Target, a bacterial DUF2283 domain-containing protein: MRVRFDQEADALYVRLDESPVVESEEIRPGVVLDLDQRGEIIGIEMLRIGQRLPTAELKRMEFHLE

Starting antibody Fv, heavy chain (HC) and light chain (LC): VH: QVQLKESGPGLVQPSQTLSLTCTVSGFSLTIYDVNWVRQATGRGLEWMGGVNHWGDIVYNSALKSRLTITRDTSKSQVFLKMHSLQSEDTATYYCARLPMSYLSDDENKAAWGQGTTVTVSS VL: DIQMTQSPASLSASLGETVTIECRASEDIRNKLAWYQQKPGKSPQLLIYNADTLDTGVPSRFSGSGSGTQYSLKINSLQSEDVASYFCQHHRRLPYTFGGGTKLELK

In silico complex, binder last:
């Protein structure tokens, strides 16, 4: 899983699988789902995230394995 | 200011490999897709392939066996290599930002390079 | 792959006339259609995307319409600078494809 916050673009990117993205759909303003050829959701984009969620700590991430 | 510029040889012999470079400025390759499109004289536009902001590469199925697209995000460059050139490959080659199905109006800025003419002749 | 069929291939019209160019997709493209203008010796320039959204700076005499598999570009009150070739292109999903083009000339 790849996670990237691009401060210049004000966007959070989450990539779950490395299959090529062939289709994308904005399901809500600033929320994009990325799909591969099989129609599986393999990426998520949170656009304008600092603008929409000004209290979010976008430069800090906690990852838990159980 | 968004700009794309193609560079490469203008004349290539049959069976040789074409190498083109697209140099971009005014935007990041980690945010926007770049596409290669060609146009033979007096003919339509053919999408050849592209690289998205994730780094995924998708090709036109008719060209896939001879085509390689790569990029260098730190140099703001996208590369096209096409093997086994034939006379039918004579065209103007463009790199372009095309409309993306998922961007808002403010981010959906299309832009084309000026194109580079490639002639395949013996 | 999605095939794009564009008509007419060529068109002659007088200044001030209204012209319409048609584009058909082989399957539903959910309004993900772009229109381009290309003048001789120049690169294509975006006019419209998402079927009916004008790109910034495009004159309001250009309009797009359609849904599903059928789309149109309309030019109201034709001007001399509108002499060009016009192409449609779907942006529904990869791979992208273009229509065959329409060459617009003045009478």
């Amino acid at each position: 899983m790849r996670v990237r916050f691009d401060q210049e673009a004000d966007a959070l990117y989450v990539r779950l699988d490395e299959s090529p993205v062939v289709e994308s759909e904005e399901i809500r303003p600033g929320v994009v789902l990325d799909l591969d050829q099989r129609g599986e959701i393999i990426g998520i984009e949170m656009l304008r995230i600092g603008q929409r969620l000004p209290t979010a700590e976008l430069k800090r991430m906690e990852f838990h394995l159980e | 200011q968004v700009q794309l510029k193609e560079s490469g040889p203008g004349l290539v012999q049959p069976s040789q490999t074409l190498s083109l470079t697209c140099t971009v400025s005014g935007f990041s390759l980690t945010i926007y897709d770049v596409n290669w499109v060609r146009q033979a004289t007096g003919r339509g536009l053919e999408w050849m392939g592209g690289v998205n902001h994730w780094g995924d590469i998708v090709y036109n199925s008719a060209l896939k066996s001879r085509l390689t697209i790569t990029r260098d995000t730190s140099k703001s460059q996208v590369f096209l290599k096409m093997h086994s050139l034939q006379s039918e490959d004579t065209a103007t080659y463009y790199c372009a930002r095309l409309p993306m199905s998922y961007l808002s109006d403010d981010e959906n800025k299309a832009a084309w390079g000026q194109g580079t003419t490639v002639t395949v002749s013996s | 792959d999605i095939q794009m069929t564009q008509s007419p291939a060529s068109l002659s019209a007088s200044l001030g006339e209204t012209v319409t160019i048609e584009c058909r997709a082989s399957e539903d493209i959910r309004n993900k259609l772009a229109w381009y203008q290309q003048k001789p010796g120049k690169s294509p320039q975006l006019l419209i995307y998402n079927a009916d959204t004008l790109d910034t700076g495009v004159p309001s005499r250009f309009s797009g319409s359609g849904s599903g598999t059928q789309y149109s570009l309309k030019i109201n009150s034709l001007q001399s600078e509108d002499v060009a070739s016009y192409f449609c292109q779907h942006h529904r999903r990869l791979p992208y494809t273009f229509g065959g083009g329409t060459k617009l000339e003045l009478k």

The site consisted mainly of target strands and the S19–V21 loop, with residues numbered sequentially along each chain. Initially, HC W54 lay against target Y13, V14, R15, V21, D34 and E45, while HC D56 formed a salt bridge with target R15. HC Y102 rested on target S24 and V32, and the LC engaged target V22, E23 and E25.

All structures and binding outcomes here are predictions, with no experimental measurements behind them. Each trial was compared with the parent, the best design up to that point.

## Trial 1: HC 103

Mutating L to F at HC position 103 was predicted to boost binding, and the variant became the parent. Both side chains only grazed target L47, so the local contacts did not explain the gain. Nearby, HC Y102 settled against target E26, while HC S101 lost its hydrogen bond to the target S24 backbone.

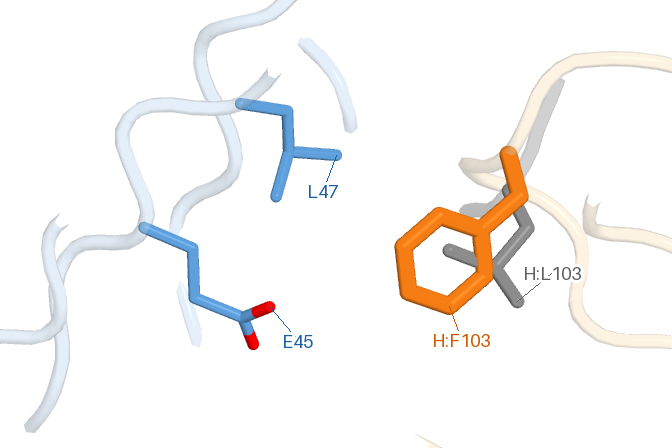
L to F at HC position 103 near target E45 and L47, with the old side chain gray, the new one orange and target residues blue. Only one of the repeated predictions is pictured each time, with dashes for its possible hydrogen bonds; only those that persist from model to model count as bonds in the text.

## Trial 2: LC 53 and 94

With T to N at LC position 53 and L to V at LC position 94, predicted binding was stronger, and both were kept. Position 53 had no lasting target contact. Valine preserved leucine's packing and backbone hydrogen bond with target V22, and HC S101 regained its bond to target S24. Valine's preference for extended backbones may have suited this pairing, but neither mutation was tested alone.

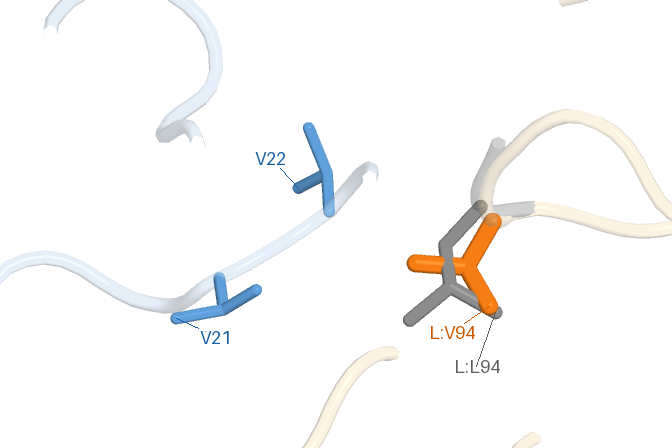
L to V at LC position 94 beside target V21 and V22.

## Trial 3: LC 94

The variant with V to F at LC position 94 underperformed in silico. Phenylalanine retained both interactions with target V22, and HC N52 gained a hydrogen bond to the target V21 backbone. However, HC H53 lost packing on target Y13, HC W54 on target E45, and HC D105 lost a salt bridge to target R48. The bulky ring may have shifted the fit.

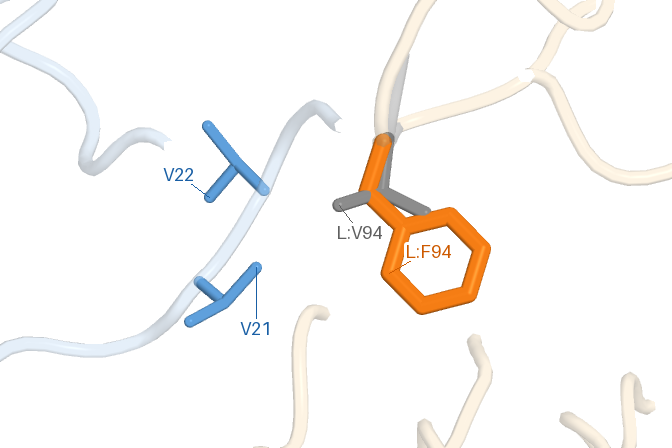
V to F at LC position 94 beside target V21 and V22.

## Trial 4: LC 94

V to A at LC position 94 gave a poorer predicted binder, so valine stayed. The backbone hydrogen bond to target V22 survived, but the packing disappeared, as did the bridge from HC D105 to target R48. With phenylalanine also unfavorable, this suggested a need for a medium-sized nonpolar side chain.

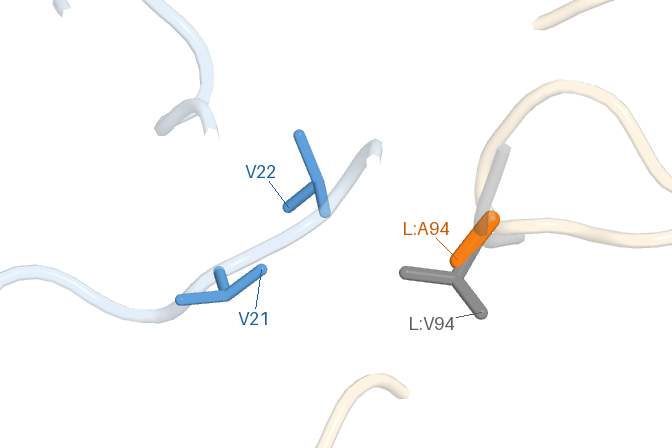
V to A at LC position 94 beside target V21 and V22.

## Trial 5: HC 107 and 108, LC 91

Combining E to S at HC position 107, N to G at HC position 108 and H to N at LC position 91 left predicted binding about level, and the parent stood. None held a steady target contact before or after. New contacts elsewhere, including HC F103 against target L47, were accompanied by loss of the bond from HC S101 to target S24.

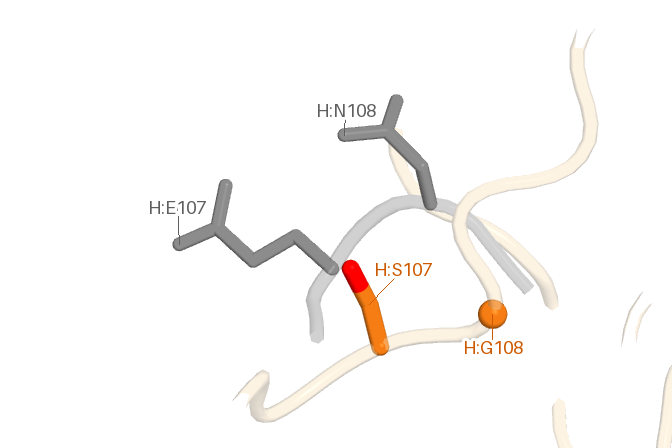
E to S at HC position 107 and N to G at HC position 108, with no target residue close enough to draw.

## Trial 6: HC 31, 99 and 110

A design with I to T at HC position 31, P to A at 99 and A to F at 110 outperformed the parent in silico and replaced it. Isoleucine had packed against target A9, whereas threonine only brushed A9 and Y13; the other positions lacked stable target contacts. HC N52 gained a hydrogen bond to the target V21 backbone, and the HC Y102 backbone bonded to target R48. HC H53 packing moved from target Y13 to E45. Altered loop conformation was a plausible cause, although no single mutation could be credited.

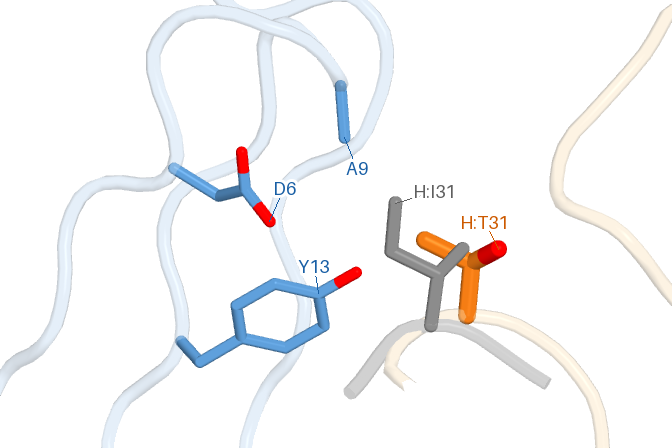
I to T at HC position 31 near target D6, A9 and Y13.

## Trial 7: HC 33, 107 and 109

D to E at HC position 33, E to S at 107 and K to N at 109 together made little difference to predicted binding and were not adopted. None of these residues engaged the target steadily. HC H53 packing returned from target E45 to Y13, and HC F103 reached target L47.

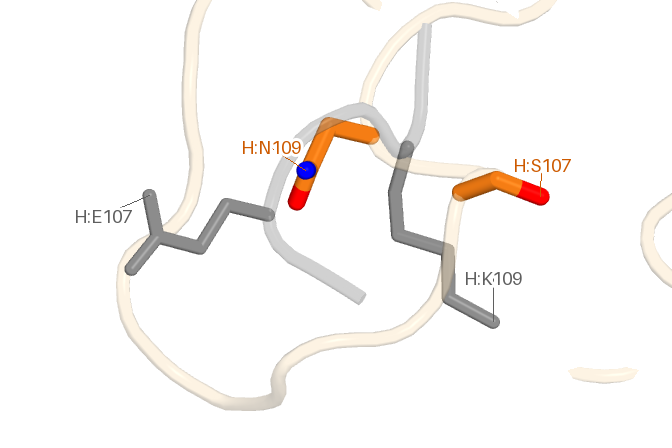
E to S at HC position 107 and K to N at 109, with the old binder overlaid on the new pose and no target residue close enough to draw.

## Trial 8: HC 33

Alone, D to E at HC position 33 matched the parent in silico and was not retained. The longer side chain kept the charge and still found no steady target partner. HC F103 again met target L47, while HC H53 lost packing on target E45.

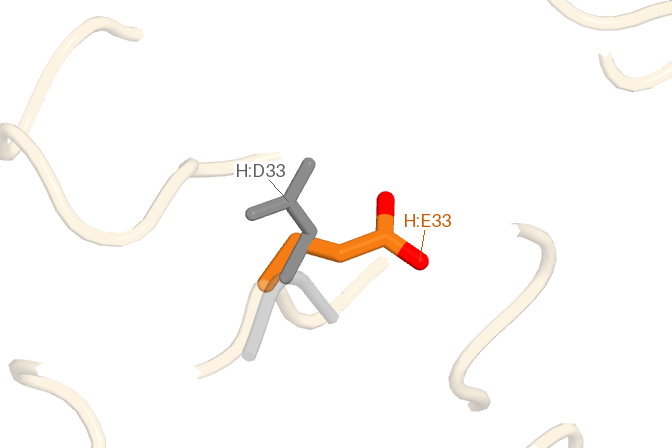
D to E at HC position 33, with no target residue close enough to draw.

## Trial 9: HC 100, 107 and 108

After mutation of M to P at HC position 100, E to S at 107 and N to G at 108, predicted binding was weaker, and the set was dropped. None contacted the target consistently, yet HC W54 lost packing on target V14 and D34, even as HC F103 gained it on target Y13 and L47. Proline restricts a backbone and glycine loosens it, so CDR-H3 may have been reshaped.

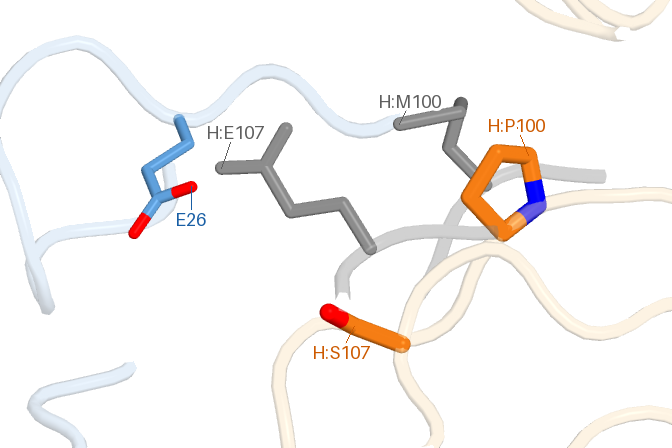
E to S at HC position 107 and M to P at 100, shown with target E26.

## Trial 10: HC 108 and LC 91

N to G at HC position 108 with H to N at LC position 91 was predicted to diminish binding, leaving the parent in place. Neither position held a target contact, but HC W54 lost packing on target D34 and HC Y102 lost its bond to target R48. The pair had been tolerated in trial 5, with HC S107 and an earlier parent, suggesting an indirect, context-dependent effect.

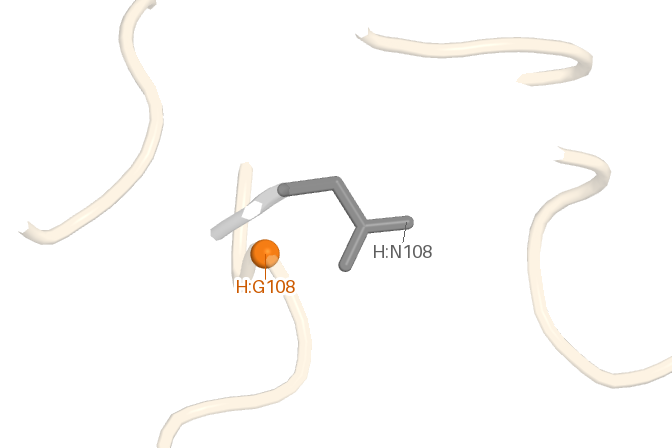
N to G at HC position 108, with no target residue close enough to draw.

## Trial 11: HC 33, 103 and 107

D to E at HC position 33, F to M at 103 and E to S at 107 produced a better predicted binder, which became the parent. HC F103 had packed on target A9 and bonded through its backbone to target R48. Methionine lacked that bond but packed on both A9 and L47, a nonpolar patch that may suit its flexible side chain. The other positions had no steady contacts, and their mutations had appeared in neutral trials. Methionine was therefore the likeliest contributor, though it was not isolated.

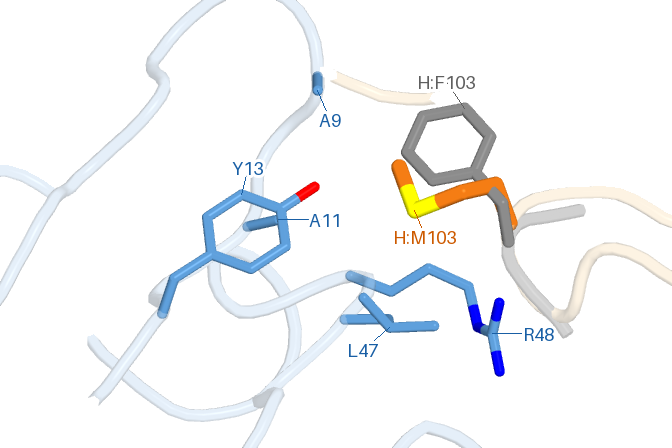
F to M at HC position 103 among target A9, A11, Y13, L47 and R48.

## Trial 12: HC 56, LC 30 and 92

The combination of D to E at HC position 56, R to P at LC position 30 and R to N at LC position 92 underperformed severely in silico and was rejected. No reliable complex was obtained. In the parent, both LC arginines formed salt bridges with target E23, while HC D56 paired with target R15, packed on P20 and bonded to the V21 backbone. Removing the positive charges or lengthening the aspartate could each have been responsible.

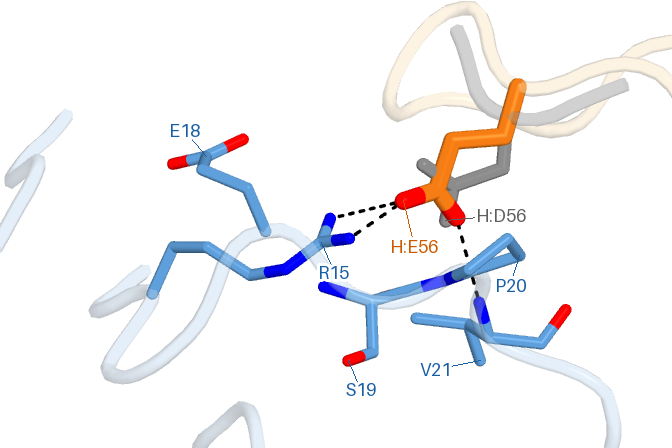
D to E at HC position 56 near target R15, P20 and V21.

## Trial 13: HC 30

T to L at HC position 30 left predicted binding essentially unchanged, and threonine was retained. Both residues bonded to target R4 through their backbone, which probably explained why the side chain mattered little.

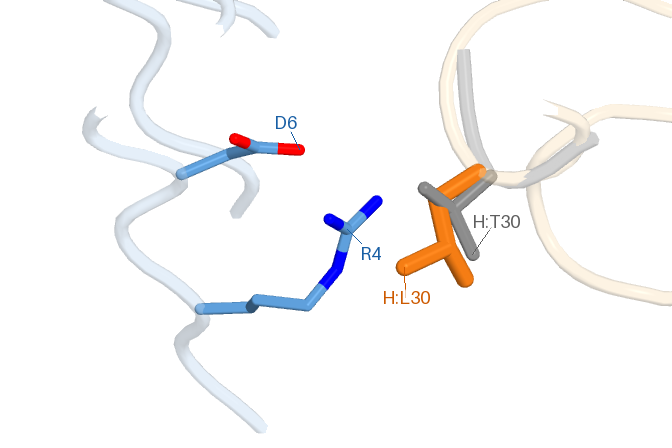
T to L at HC position 30 near target R4 and D6.

## Trial 14: LC 93

R to M at LC position 93 gave a comparable predicted binder and was not carried forward. Arginine had packed on target E23 without a salt bridge, so its charge was apparently dispensable. Methionine kept that packing and added target V22, while HC N52 lost its bond to target V21.

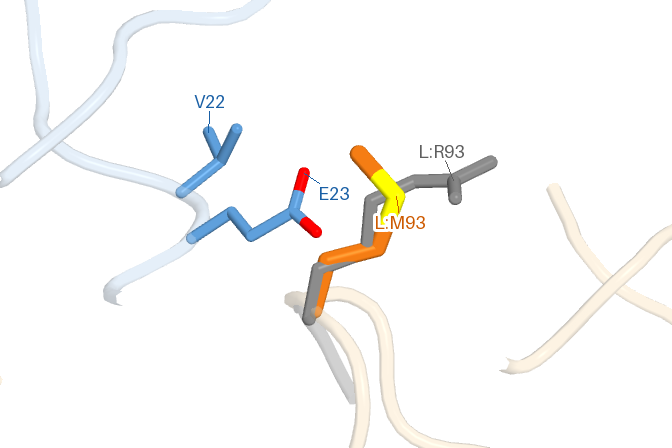
R to M at LC position 93 beside target V22 and E23.

## Trial 15: HC 56 and 102, LC 32

With D to Y at HC position 56, Y to W at HC position 102 and K to R at LC position 32, predicted binding was far weaker, and the parent stood. The complex could not be modelled with confidence. Tyrosine removed the charge facing target R15, and tryptophan may have crowded target S24, E26 and V32, where HC Y102 had packed. LC K32 had paired with target E25, and arginine conserved its charge. The individual effects could not be separated.

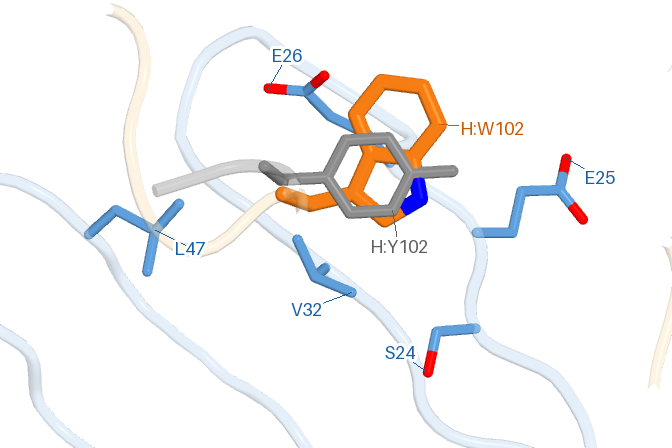
Y to W at HC position 102 near target S24, E25, E26, V32 and L47.

## Design and site preferences

The best design overall came from trial 11, with a confidently modelled interface and far stronger predicted binding than the start. It carried the mutations to HC T31, E33, A99, M103, S107 and F110, and to LC N53 and V94.

Final sequence: VH: QVQLKESGPGLVQPSQTLSLTCTVSGFSLTTYEVNWVRQATGRGLEWMGGVNHWGDIVYNSALKSRLTITRDTSKSQVFLKMHSLQSEDTATYYCARLAMSYMSDDSNKFAWGQGTTVTVSS VL: DIQMTQSPASLSASLGETVTIECRASEDIRNKLAWYQQKPGKSPQLLIYNADNLDTGVPSRFSGSGSGTQYSLKINSLQSEDVASYFCQHHRRVPYTFGGGTKLELK

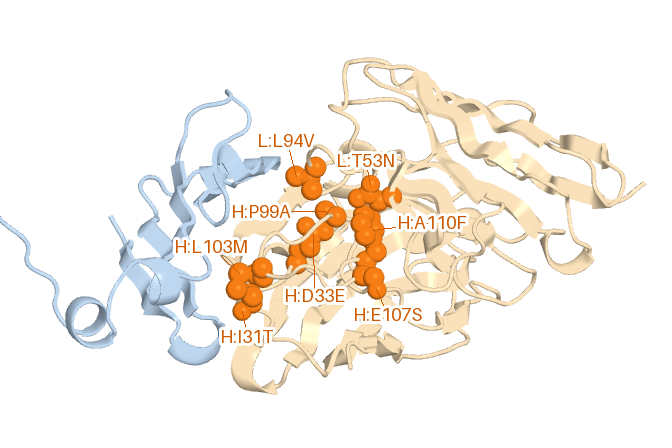
The final complex, with the target pale blue, the binder pale orange and side chains differing from the start as orange spheres.

The predictions favored complementary charges around a packed center: aspartate at HC 56 for target R15, arginines at LC 30 and 92 for target E23, and lysine at LC 32 for target E25. Aromatic HC H53, W54 and Y102 covered the target strands, although they were never varied individually. Target A9 and L47 appeared to suit a flexible nonpolar residue at HC 103, and target V22 a medium-sized one at LC 94. HC 30 and LC 93 tolerated the nonpolar replacements tried.

The predictions argued against very small or bulky residues at LC 94. They also advised caution with glycine at HC 108, proline at HC 100, and combinations that replace HC D56 alongside other interface residues.